Engineer: The target is a GAF domain-containing protein from a Crocinitomicaceae bacterium.

Target sequence: MTTKSALYKNLLTDIENIIDDSVPTFTNLGNITALVKERFKWFWVGFYKVNGEELILDAFQGSPACVRIAKGKGVCGKSWKENKSFIVKDVSLFKGHIACNPNSKSEIVIPIFNKRKEVVYVLDIDHDKINAFNKEDEINLRLINKLILEIV

Starting minibinder sequence: NKYLGLSPRIQVLLIKVLVEDYNQEELKELLEEAARKVPQKMLNKSKGVFAEKVEELLKATSDEEREKIMKEVLKEVKKVLKEYKKEEQ

All structures and binding outcomes here are computed, not measured.

The binder's R36, in helix 2, sits near the target's K115, another positive charge. Would you expect R36K to loosen the binder's hold?

Analyst: Yes, the predicted hold loosens, and the variant has no reliable placement on the target. Lysine keeps the positive charge, so the contacts don't explain the loss. The starting design remains the running best.

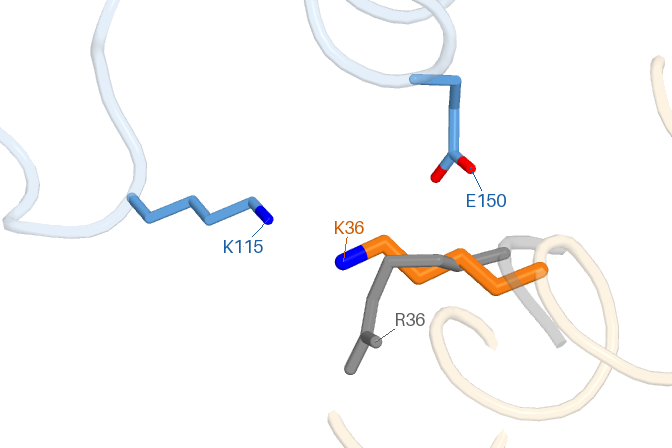
R36K near the target's K115 and E150, with the old side chain in gray, the new one in orange and target residues in blue. The close-ups each come from a single predicted structure, whose polar contacts are dashed; a bond that most other predictions lack is treated as absent in the text.

Engineer: L13, in the binder's first helix, rests against the target's K146. Does L13A undermine what the running best does well?

Analyst: Yes, severely, in the prediction, which no longer settles on a bound arrangement. Lysine has a long hydrocarbon stem beneath its charged tip, and alanine is probably too short to cover it. L13 stays.

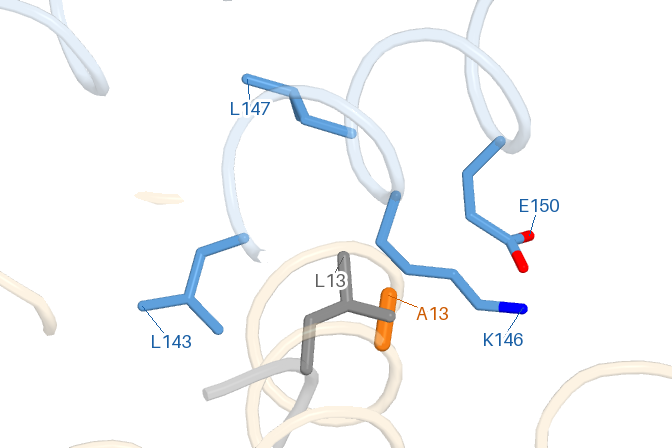
L13A with the target's L143, K146, L147 and E150.

Engineer: The binder's S7, in the loop before helix 1, hydrogen-bonds to the target's E16. Should S7N go into the affinity-maturation round?

Analyst: No, it is predicted to weaken binding. Asparagine still bonds to E16, but the binder's Q40 loses its own hydrogen bond to that glutamate. The larger side chain may disturb the arrangement around it.

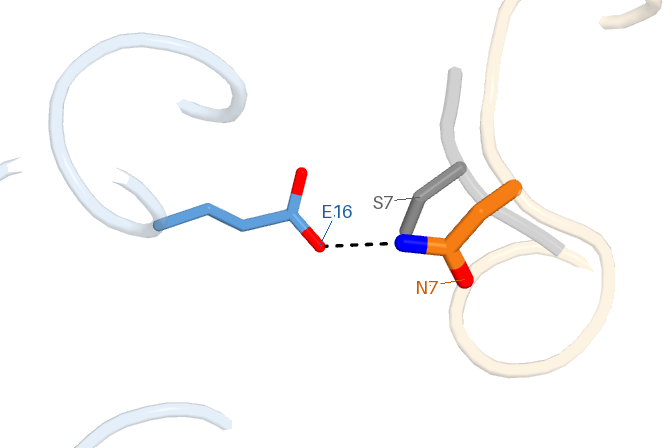
S7N beside the target's E16.

Engineer: V17, in binder helix 1, nestles among the target's I139, R142, L143 and K146. Would you expect V17I to loosen the hold?

Analyst: Yes, the computed hold is far weaker, with no dependable docking position. Isoleucine adds only one carbon, which suggests this spot has little room to spare. We keep valine.

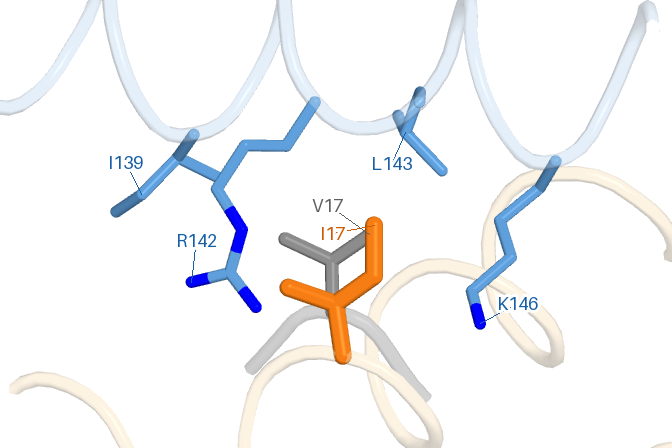
V17I among the target's I139, R142, L143 and K146.

Engineer: L14, on the same binder helix, lies against the target's L143. Does L14Y undermine the running best?

Analyst: No, it builds on it, with better predicted binding. Tyrosine keeps the L143 contact and also reaches the target's I139, so its broad ring probably covers more of this hydrophobic patch. This variant becomes the running best.

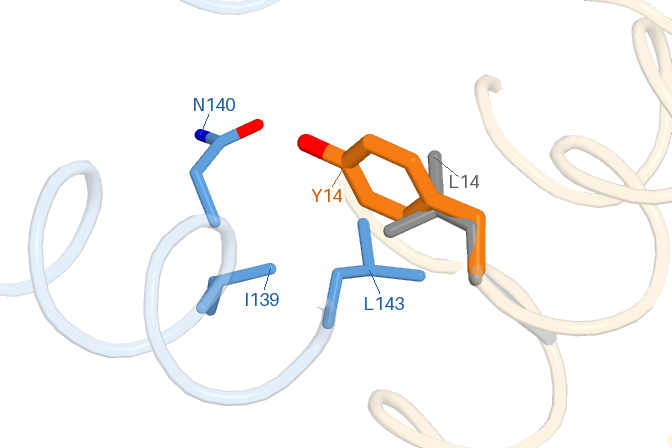
L14Y with the target's I139, N140 and L143.

Engineer: Back to the binder's S7 and its hydrogen bond with the target's E16. Does S7Y belong in the maturation round?

Analyst: No, modelled binding falls sharply. The ring leans on E16, but the hydrogen bond is gone. Together with the asparagine result, this suggests the position needs a side chain that is small as well as able to donate a hydrogen bond.

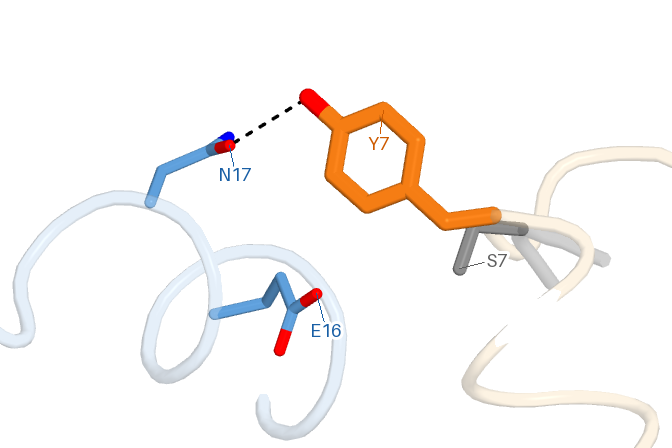
S7Y near the target's E16 and N17.

Engineer: The binder's V17 still contacts the target's I139, R142, L143 and K146. Would V17A loosen the hold?

Analyst: Yes, the predicted loss is large, and again no convincing complex emerges. Alanine probably leaves a gap where isoleucine was too bulky. Losses in both directions suggest a close fit to valine.

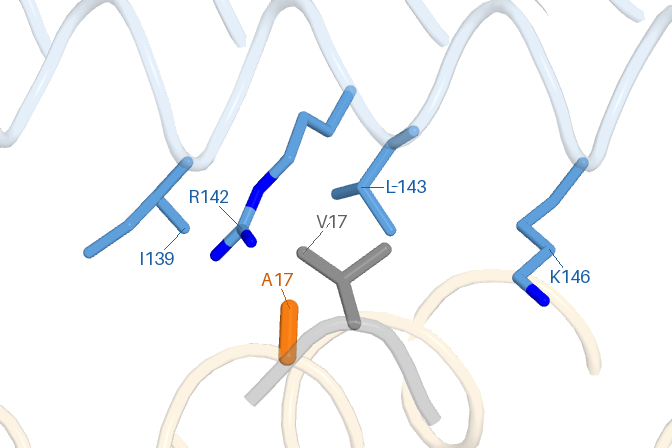
V17A among the target's I139, R142, L143 and K146.

Engineer: L58, in the binder's fourth helix, only grazes the target's I139. Does L58N undermine the running best?

Analyst: Yes, predicted binding drops, so leucine stays. Asparagine grazes I139 too, leaving the contacts no help as an explanation. Leucine may support the binder's own fold, since it suits helices and hydrophobic cores better than asparagine does.

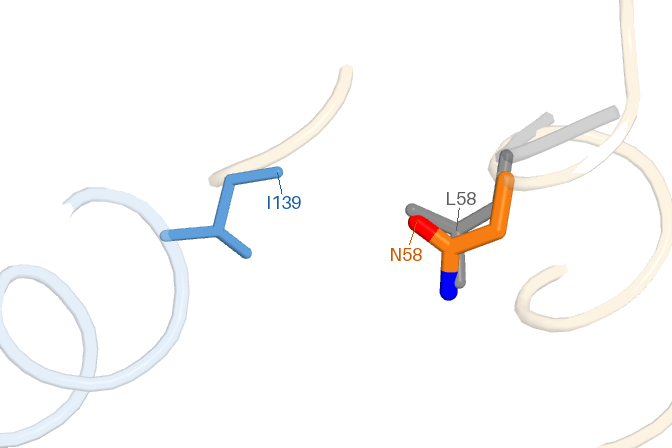
L58N near the target's I139.

Engineer: In the running best, Q40 in binder helix 3 makes only glancing contact with the target's E16. Should Q40H go into the round?

Analyst: It's optional, as computed binding is about the same. Histidine has no lasting contact with the target, but there was apparently little to lose here. The running best keeps glutamine.

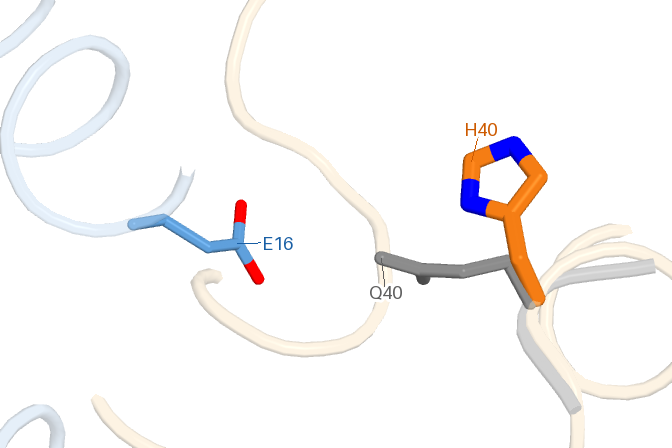
Q40H near the target's E16.

Engineer: The binder's L6, in the opening loop, lies along the target's K9. Would you expect L6Q to loosen the hold?

Analyst: Yes, and by a lot in the model. Glutamine still lies against K9 and even adds a hydrogen bond to its backbone. That bond likely fails to repay the loss of a nonpolar side chain against the lysine's stem. L6 stays.

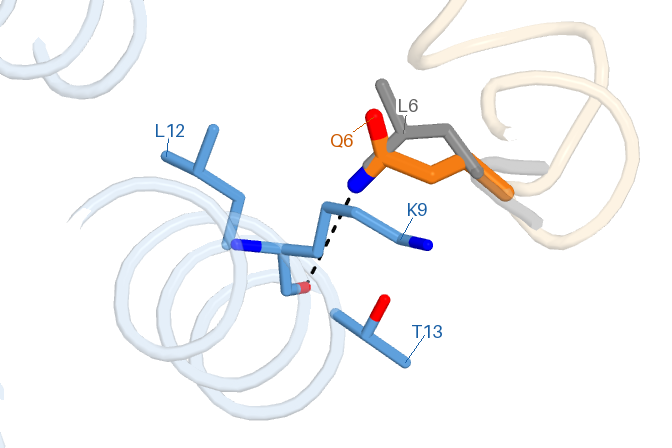
L6Q with the target's K9, L12 and T13.

Engineer: E32, in binder helix 2, just brushes the target's L149. Does E32Q undermine the running best?

Analyst: No, it keeps pace in the prediction. Glutamine brushes L149 in the same way, so the charge seems to matter little at this fringe. With no gain, the substitution isn't carried forward.

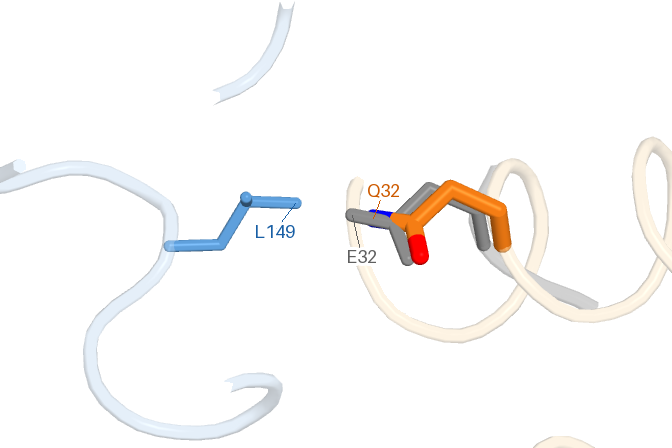
E32Q near the target's L149.

Engineer: The binder's K2, in the opening loop, now only skims the target's S5 and K9. Should K2E go into the round?

Analyst: Yes, it is predicted to boost binding. Glutamate settles against K9 and forms a salt bridge with it, and the binder's Y3 comes to rest on K9 as well. Turning a like charge into an opposite one probably draws the loop in. The new running best carries L14Y and K2E.

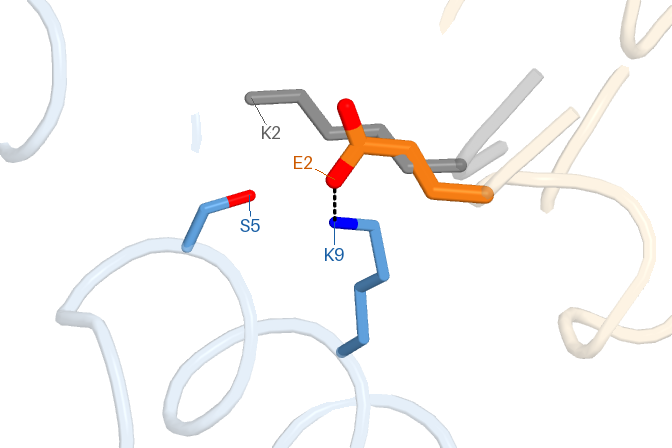
K2E with the target's S5 and K9.

Engineer: G48, in a binder loop, has no consistent contact with the target. Would G48K loosen the hold?

Analyst: No, the predicted hold is essentially unchanged. Lysine finds no regular partner either, presumably because the position lies away from the interface. We keep glycine.

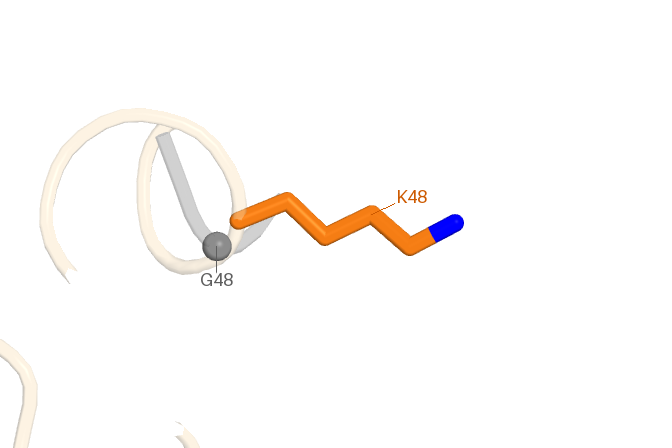
G48K, with no target residue close enough to be drawn.

Engineer: R9, in binder helix 1, forms a salt bridge with the target's E16. Does R9N undermine the running best?

Analyst: Yes, modelled binding weakens. Short, neutral asparagine hardly reaches E16, and the binder's Q40, which hydrogen-bonds to that glutamate in the current running best, loses its bond too. Arginine's reach and charge probably help hold this polar cluster together, so R9 stays.

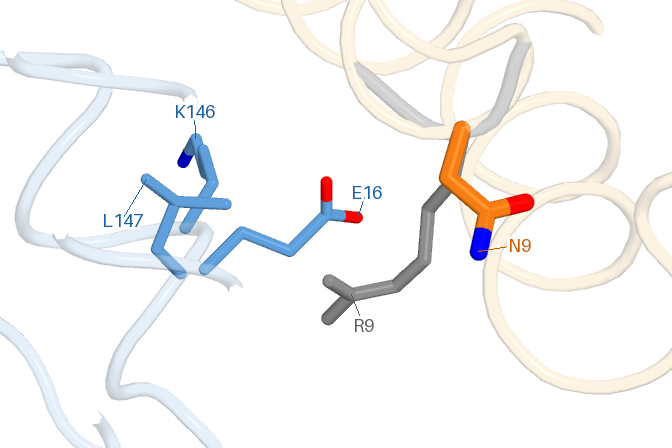
R9N with the target's E16, K146 and L147.

Engineer: K16, in binder helix 1, puts its positive charge close to the target's K146. Should K16L go into the round?

Analyst: Yes, computed binding improves. Leucine lies against K146, likely replacing repulsion with nonpolar contact along the lysine's stem. This variant becomes the running best.

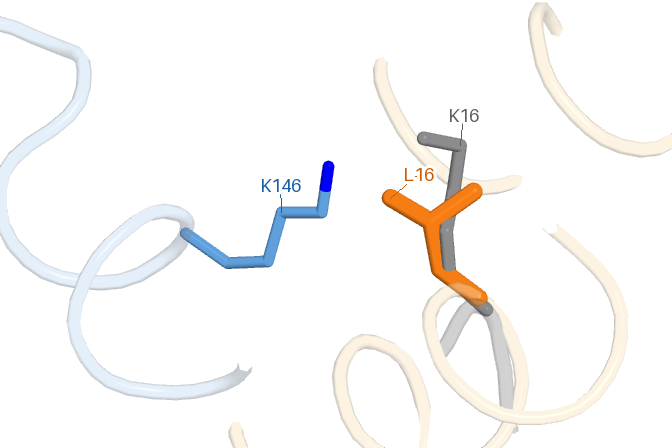
K16L beside the target's K146.

Engineer: Which design is best overall?

Analyst: The one combining K2E, L14Y and K16L. It is predicted to bind far better than the starting design, and its interface is modelled with confidence.

Final sequence: NEYLGLSPRIQVLYILVLVEDYNQEELKELLEEAARKVPQKMLNKSKGVFAEKVEELLKATSDEEREKIMKEVLKEVKKVLKEYKKEEQ

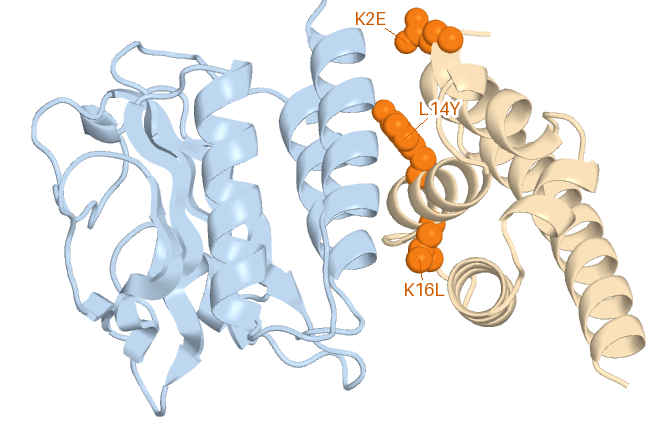
The whole final complex, with the target in pale blue, the binder in pale orange and the side chains that differ from the start as orange spheres.

Engineer: So what does this target want from a binder?

Analyst: The predictions favor a helix with closely fitted, largely nonpolar side chains over the target's I139, L143 and the stem of K146. On the binder, that means valine at 17, tyrosine's broad ring at 14, and leucines at 13 and 16. Binder L18 also covers I139, while E20 pairs with the target's R142 and K146, and D21 with R142, though none of those three was varied.

Around the target's E16, the predictions favor a small hydrogen-bond donor at binder position 7 and a long positive side chain at 9, with I10 packed alongside. Near the target's K9, they favor leucine at binder position 6 and glutamate at 2. In the final model that glutamate hydrogen-bonds to the target's S5, so its salt bridge with K9 may not be a fixture.

They argue against positive charges facing the target's K9 and K146, resizing the binder's V17, shrinking L13, enlarging S7, or making L6 polar. The substitutions at binder positions 32, 40 and 48 make little predicted difference, but R36 and L58 are best left alone despite their marginal contacts.